# Side-chain replacements in a minibinder against a cupin domain-containing protein

The starting design is a 67-residue minibinder that lays two helices across the strands and neighbouring loops of its target, a cupin domain-containing protein. All structures and outcomes here are computed predictions, with no experimental confirmation.

Target sequence: MIITTASAAAAVILGPHGERIRLRCLARRSMLAGACESFDHLRLSPGAHHVLPGQNETENVLYVLRGSLLVGGSPDEPDHLAVDGDLLLARRGTPLHLDAGPLGAELLCLALAAPRRASATRDALARRRAERRTRP

Starting design: SKEERLEAIRALFEAFAERFAAGDEDSREEQIRLLKALFEVARRFLDGEMPLEEFEERGRRILEAMR

In silico complex, binder last:
């Protein structure tokens, strides 16, 4: 049995100029069985910078509850302004750089384990079944 | 309480994540649309705009729509 309290999972990350990121862990894969790698509630003070790494084969979904942030992904793409009510999806392997606007930002972040190579495995199983059918 | 609301939200999103991982990539656009609906329901519930029974019913309907 895994029991998580919001206050026990909270963390504060400090920036070089006193910026703050309050991260409240709602779920982690190590605490819960399932495909959810992490689920976090984040509060970013004005100007705070946070990086969601693109490692671990997860897709990151951001939902902005309040405020605004600039979201940067690839160096070839312009930053994206996200405001309250916006949902952003970063595909596997895409790091996201979050810069909170002048009023800060509050968001939910859900890191989903991408579907495993289930379709490739399913295709391999289907080929084996087809081979059995053609060999009576 | 707020802690109870966060726990209900956590449980719902865990169930979503399991269904998302079991789905195939052909349904991805629909799954993202359903996820946005789930976040909107969660926001209203967290803000106190929705009683628990309604939150649970709407969440269940979204999970049932995932295939």
């Amino acid at each position: 049995m895994i029991i998580t309290t919001a206050s026990a999972a909270a963390a504060v990350i400090l920036g070089p100029h006193g910026e703050r990121i309050r991260l409240r862990c709602l779920a982690r894969r190590s605490m819960l069985a399932g495909a959810c790698e992490s689920f976090d509630h984040l509060r970013l003070s004005p100007g705070a910078h946070h990086v969601l790494p693109g490692q671990n084969e997860t897709e990151n979904v951001l939902y902005v509850l309040r405020g605004s942030l600039l979201v940067g992904g690839s160096p070839d793409e312009p930053d994206h302004l996200a405001v309250d009510g916006d949902l952003l999806l970063a595909r596997r392997g895409t790091p996201l750089h979050l810069d909170a606007g002048p009023l800060g930002a509050e968001l939910l972040c859900l890191a989903l384990a991408a579907p495993r190579r289930a379709s490739a495995t399913r295709d391999a199983l289907a080929r084996r079944r087809a081979e059995r059918r053609t060999r009576p | 309480s707020k802690e109870e609301r966060l726990e209900a939200i956590r449980a719902l999103f865990e169930a979503f994540a399991e269904r998302f991982a079991a789905g195939d990539e052909d349904s991805r656009e629909e799954q993202i649309r359903l996820l946005k609906a789930l976040f909107e329901v969660a926001r209203r519930f967290l803000d106190g705009e929705m009683p628990l029974e309604e939150f649970e019913e709407r969440g269940r309907r979204i999970l049932e729509a995932m295939r």

On binder helix 1, L6 meets target R24, R10 meets target L26 and A27, and I9 and F13 rest on target F39. Further along, A17 lies against target A35 and C36, and F20 against target L112. On helix 2, binder F39 sits among target V61, Y63, L87 and L108, while R28 forms a salt bridge with target E59.

Each design is made from, and compared with, the parent sequence, meaning the best design up to that point. Residues belong to the binder unless marked as the target's.

## 1. G23S

G23 lies in a loop and makes no lasting contact with the target. With serine there, the design is far more likely to bind, by the model, and becomes the parent sequence. S23 also stays clear of the target, but E14 now reaches target A27 and L46 reaches target L65. Serine is less flexible than glycine and may steady the loop between the helices.

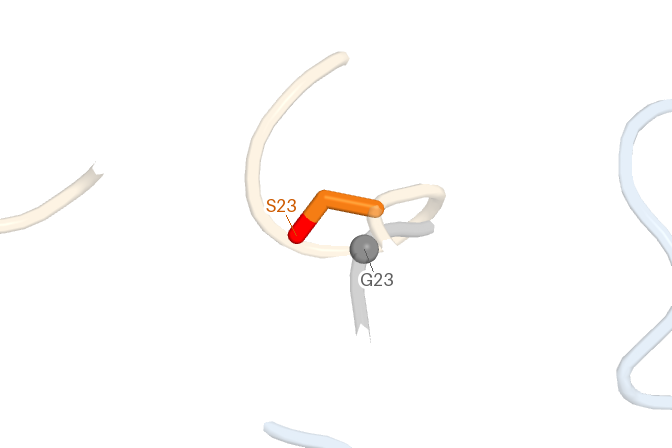
G23S, with the old residue gray and the new one orange; target residues, blue in close-ups, are too distant to appear. The close-ups each come from a single predicted structure, whose polar contacts are dashed; the discussion ignores those that don't recur across predictions.

## 2. E25F

E25 is another loop residue without a consistent target partner. The model finds this design less likely to bind, and it is dropped. F25 gains no partner either, but the binder shifts: E40 now hydrogen-bonds to target Y63, F13 reaches target L110, and D47 loses its salt bridge with target R66. The effect appears indirect, perhaps through a loop that prefers glutamate.

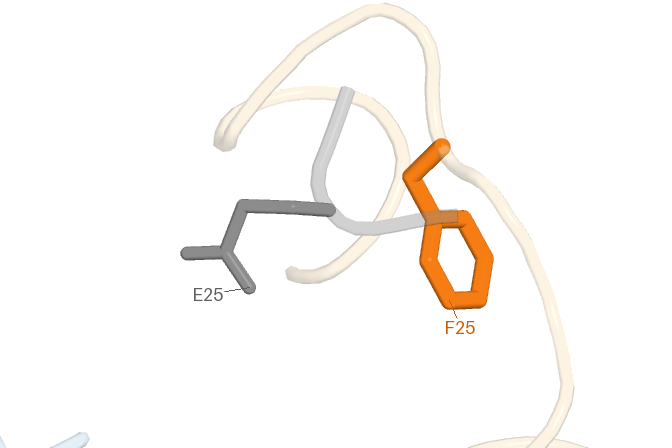
E25F, with the old binder overlaid on the new pose and no target residue near enough to draw.

## 3. R28K/L46K

R28 pairs with target E59, and L46 rests against target L65. The double replacement is predicted to be far less likely to bind and is discarded. The model can no longer place the binder reliably. Lysine keeps the charge at position 28 but offers fewer hydrogen bonds, while at position 46 it brings charge to a nonpolar contact. Either could be responsible.

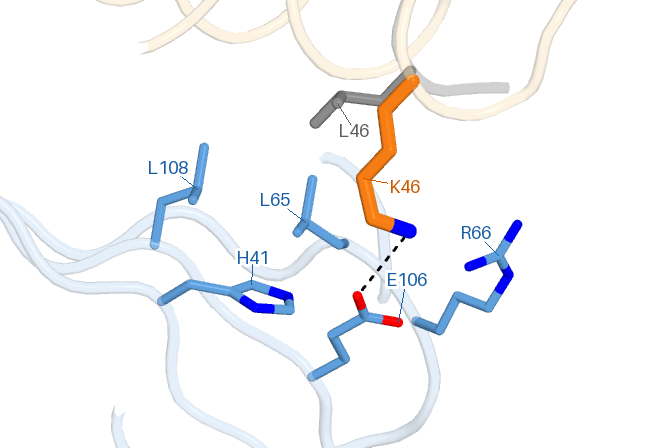
L46K beside target H41, L65, R66, E106 and L108.

## 4. F13E

F13 lies against the ring of target F39. Glutamate makes binding far less likely in the model, so the parent sequence stands. No dependable binding position emerges, plausibly because a carboxylate is costly to bury against this hydrophobic surface.

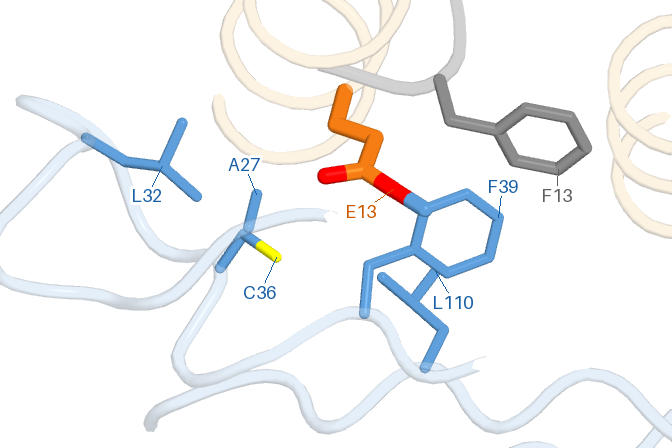
F13E among target A27, L32, C36, F39 and L110.

## 5. F20Y

F20 contacts target L112. By the model, the tyrosine design is more likely to bind, and F20Y is carried forward. Y20 keeps that contact, adds target P115 and hydrogen-bonds to target E59. Elsewhere, R43 gains a salt bridge with target D84, although R28 comes near the like charge of target R91. Tyrosine probably suits a spot where nonpolar surface borders an acidic group.

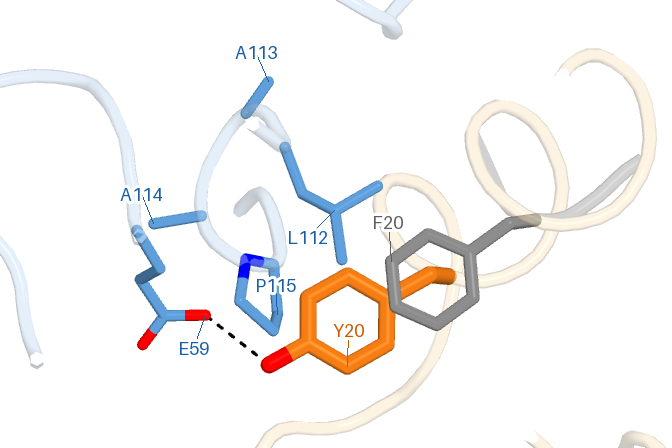
F20Y with target E59, L112, A113, A114 and P115.

## 6. V41I

V41, on helix 2, has no persistent contact with the target. The predicted likelihood of binding is about the same, and valine stays. I41 does not engage the target either, so its extra methyl group presumably has little to offer the interface.

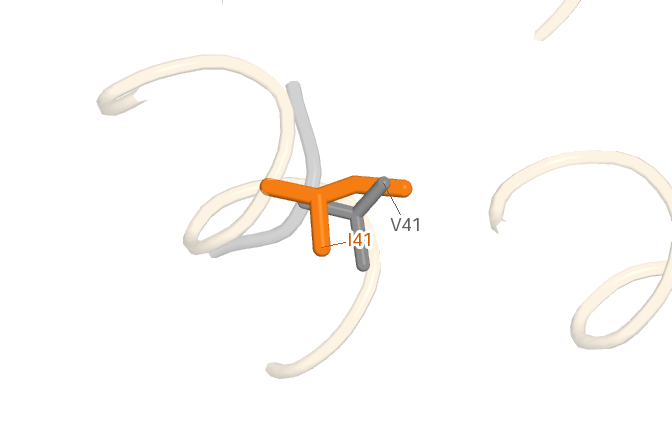
V41I, with no target residue within drawing range.

## 7. A21Y

A21, on helix 1, only grazes target A35, A113, P115 and R116. This design is less likely to bind, by the model, and is set aside. Y21 settles against target A35, but binder F39 loses target L110 and R43 loses its salt bridge with target D84. Fitting a large ring beside these target loops may disturb the seating of helix 2.

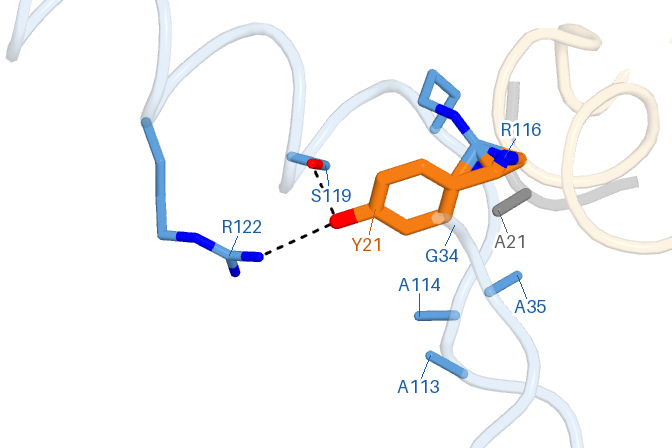
A21Y near target G34, A35, A113, A114 and R116.

## 8. E25K/K36Y

In the current parent sequence, E25 brushes target R91 and P115, and K36 lies on target L87. Modelled binding becomes less likely, and neither replacement is kept. Y36 still meets target L87, while K25 has no regular partner. F13 gains target L110, but I32 loses target L89 and R43 loses target D84. Repulsion between K25 and target R91 or the bulk of Y36 could explain the result.

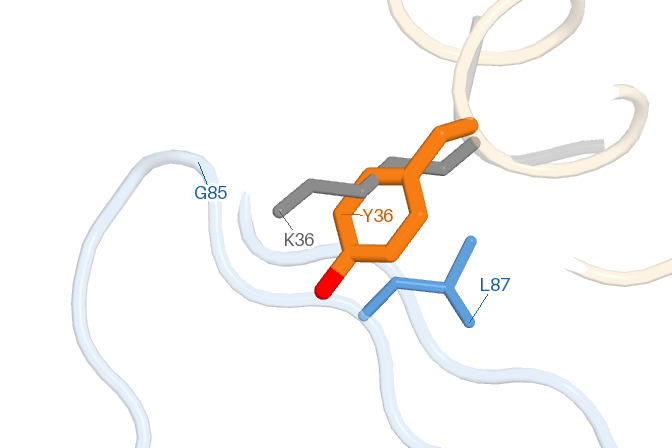
K36Y beside target G85 and L87.

## 9. L12Y/E14I

On helix 1, L12 has no stable target contact, and E14 touches target L32. The model rates the pair more likely to bind, and both enter the parent sequence. Y12 remains off the interface, while I14 contacts target A27, which R10 gives up. F13 also gains target L110, and E18 gains target A35. Isoleucine may suit this nonpolar patch better than glutamate, but neither replacement is tested alone.

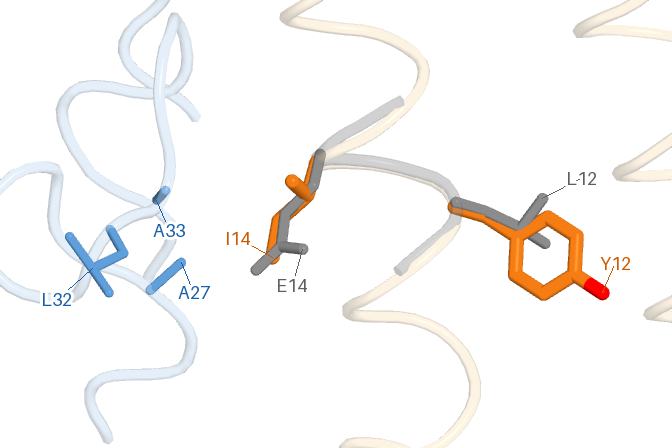
L12Y/E14I with target A27, L32 and A33.

## 10. F13Y

F13 now touches both target F39 and target L110. With tyrosine, the design is about as likely to bind in the model, and the parent sequence is retained. Y13 holds both contacts, though E18 loses its packing against target A35 and binder F39 loses target L110. The ring seems to do the same work with or without a hydroxyl.

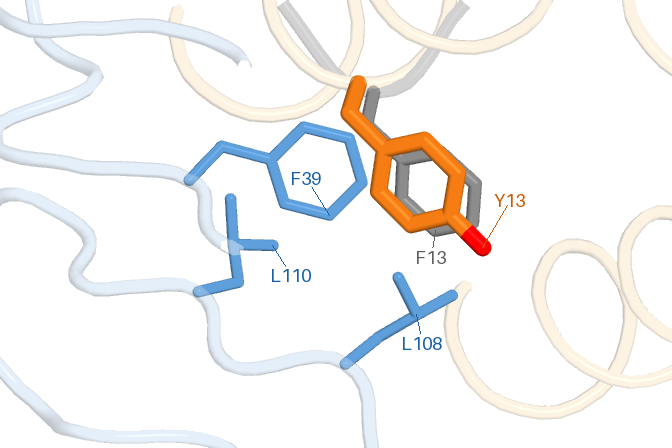
F13Y against target F39, L108 and L110.

## 11. L6A/Y20L

L6 rests on target L26 and H41, while Y20 contacts target L112 and P115 and hydrogen-bonds to target E59. The resulting design is far less likely to bind, by the model, and is rejected. A6 only skims target L26, and L20 hardly reaches target L112. The binder moves, and K2 loses its salt bridge with target E106. Smaller side chains at both ends of helix 1 probably loosen its hold, in unknown shares.

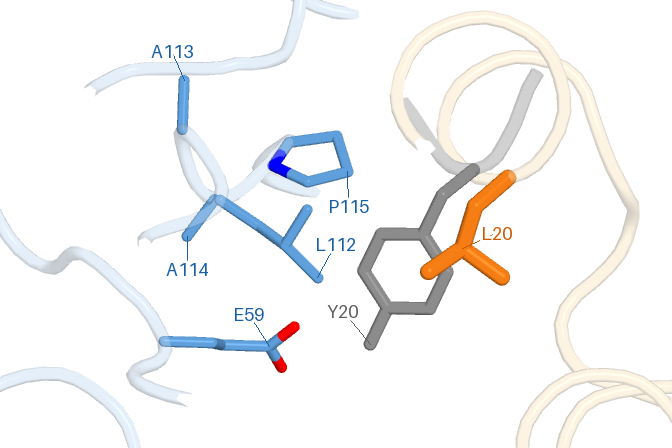
Y20L with target E59, L112, A113, A114 and P115.

## 12. I14V

I14 sits against target A27. Shortening it leaves the computed chance of binding essentially unchanged, so isoleucine remains. V14 touches target L32 instead, and Y20 adds target A113. Either branched nonpolar residue appears able to find a partner here.

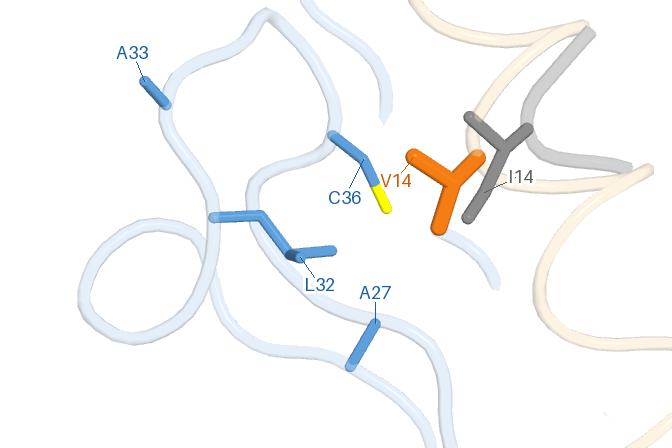
I14V near target A27, L32, A33 and C36.

## 13. E40V

E40, on helix 2, lies against target Y63. The model judges this design neither more nor less likely to bind, and it is not adopted. V40 makes only glancing contact with that ring, and E18 loses target G34. Close packing at position 40 seems to contribute little.

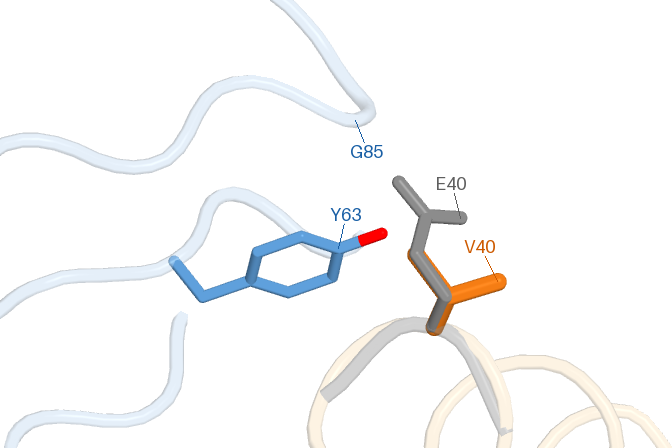
E40V beside target Y63 and G85.

## 14. E40D

This replacement shortens the glutamate on target Y63 while keeping its charge. Binding is predicted to be about as likely as before, and E40 stays. D40 hydrogen-bonds to target Y63, and K36 to the backbone of target G85. These bonds may do little more than replace bonds to water.

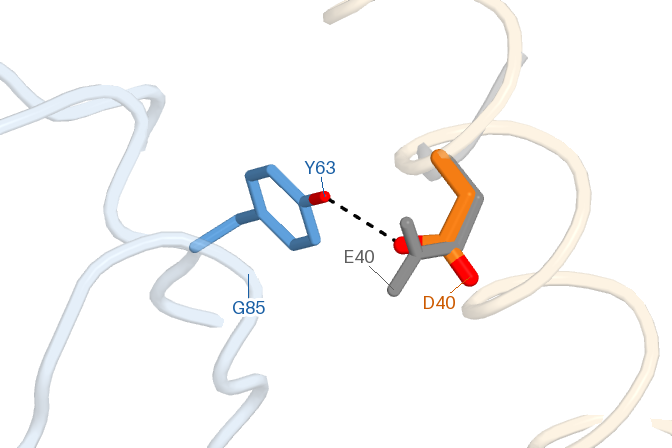
E40D beside target Y63 and G85.

## 15. A17R/K36R

A17 contacts target C36, and K36 contacts target L87. With two arginines, the design is less likely to bind, by the model, and is not kept. R36 preserves the old contact. R17 reaches target E37 and L112 but lies near the positive charge of target R29. E18 forms a salt bridge with target R29 and lets go of target G34 and A35, including a backbone hydrogen bond. Crowding or repulsion at position 17 is plausible, though K36R may contribute.

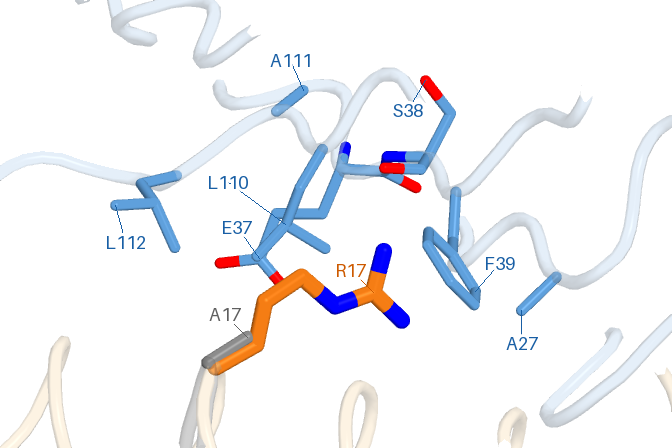
A17R among target A27, E37, F39, L110 and L112.

## 16. A17H/R43F

A17 sits on target C36, while binder R43 lies along target Y63 and L65 and pairs with target D84. The model makes this design far less likely to bind, leaving the parent sequence in place. Its position on the target is too uncertain to assign contacts. Histidine may crowd the target loop, and phenylalanine cannot form the salt bridge, but the two effects cannot be separated.

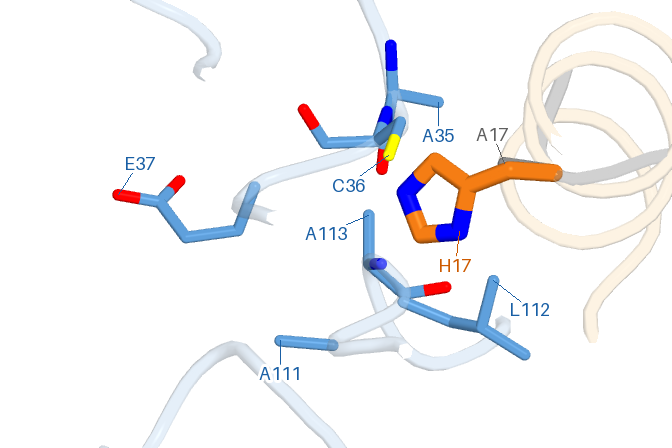
A17H, overlaid on the earlier design's pose, with target A35, C36, E37, A111, L112 and A113.

## 17. L6W

L6 touches target L26 and H41. Tryptophan brings no clear change in the predicted likelihood of binding, and leucine is retained. W6 keeps both contacts and adds target R24 and L108, but the salt bridges from K2 to target E106 and from D47 to target R66 disappear. The gains and losses may cancel.

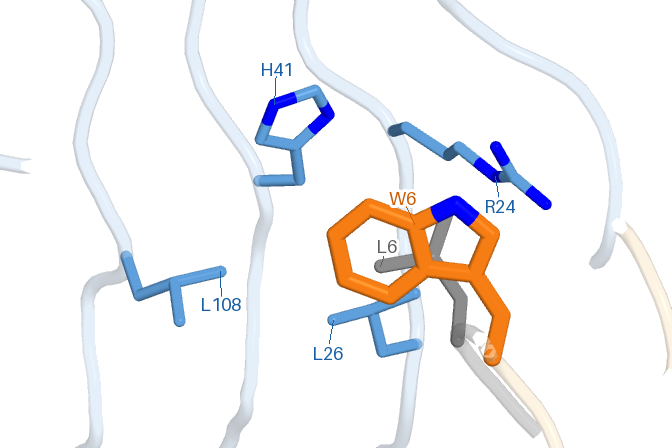
L6W with target R24, L26, H41 and L108.

## 18. F13L

F13 spans target F39 and L110. By the model, the leucine design is about equally likely to bind, and it is not carried forward. L13 keeps only target F39. R43 gains a hydrogen bond to the backbone of target L65, while binder F39 loses target V61 and E18 loses its packing against target A35. Together with F13E and F13Y, this suggests that the position needs hydrophobic bulk, which need not be aromatic.

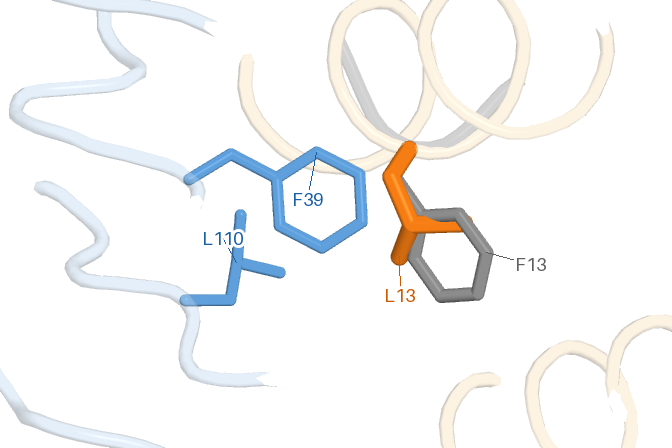
F13L against target F39 and L110.

## The final design

The best design overall is design 9, which carries L12Y/E14I/F20Y/G23S. By the model, it is far more likely to bind than the starting design, and its interface is predicted with confidence.

Final sequence: SKEERLEAIRAYFIAFAERYAASDEDSREEQIRLLKALFEVARRFLDGEMPLEEFEERGRRILEAMR

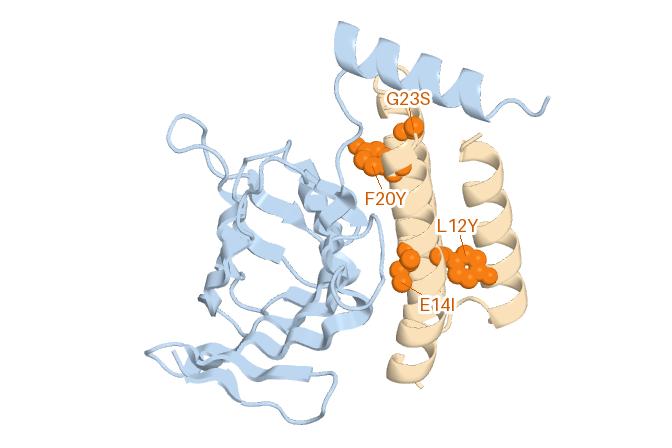
The final complex, with the target pale blue, the binder pale orange and the side chains that differ from the start as orange spheres.

## What this target wants from a binder

The predictions favor a hydrophobic face across the target's strands, formed by L6, I9 and F13 on helix 1 and by I32, L35, F39 and L46 on helix 2. For I9, I32, L35 and F39, this rests on modelled contacts alone. Position 13 accepts phenylalanine, tyrosine or leucine, position 6 leucine or tryptophan, and position 14 isoleucine or valine.

Around that face, the predictions favor tyrosine at position 20, within reach of target E59, and serine over glycine at loop position 23. The final model also pairs R28, R43, D47 and K2 with target E59, D84, R66 and E106, respectively. Positions 40 and 41 tolerate the replacements tried, and added contacts do not always make binding more likely.

The predictions disfavor glutamate at position 13 and large aromatic residues at positions 21 and 25. Paired replacements give less specific warnings against enlarging A17 or K36, shrinking L6 and Y20 together, putting lysine at positions 25, 28 or 46, and removing the charge of R43.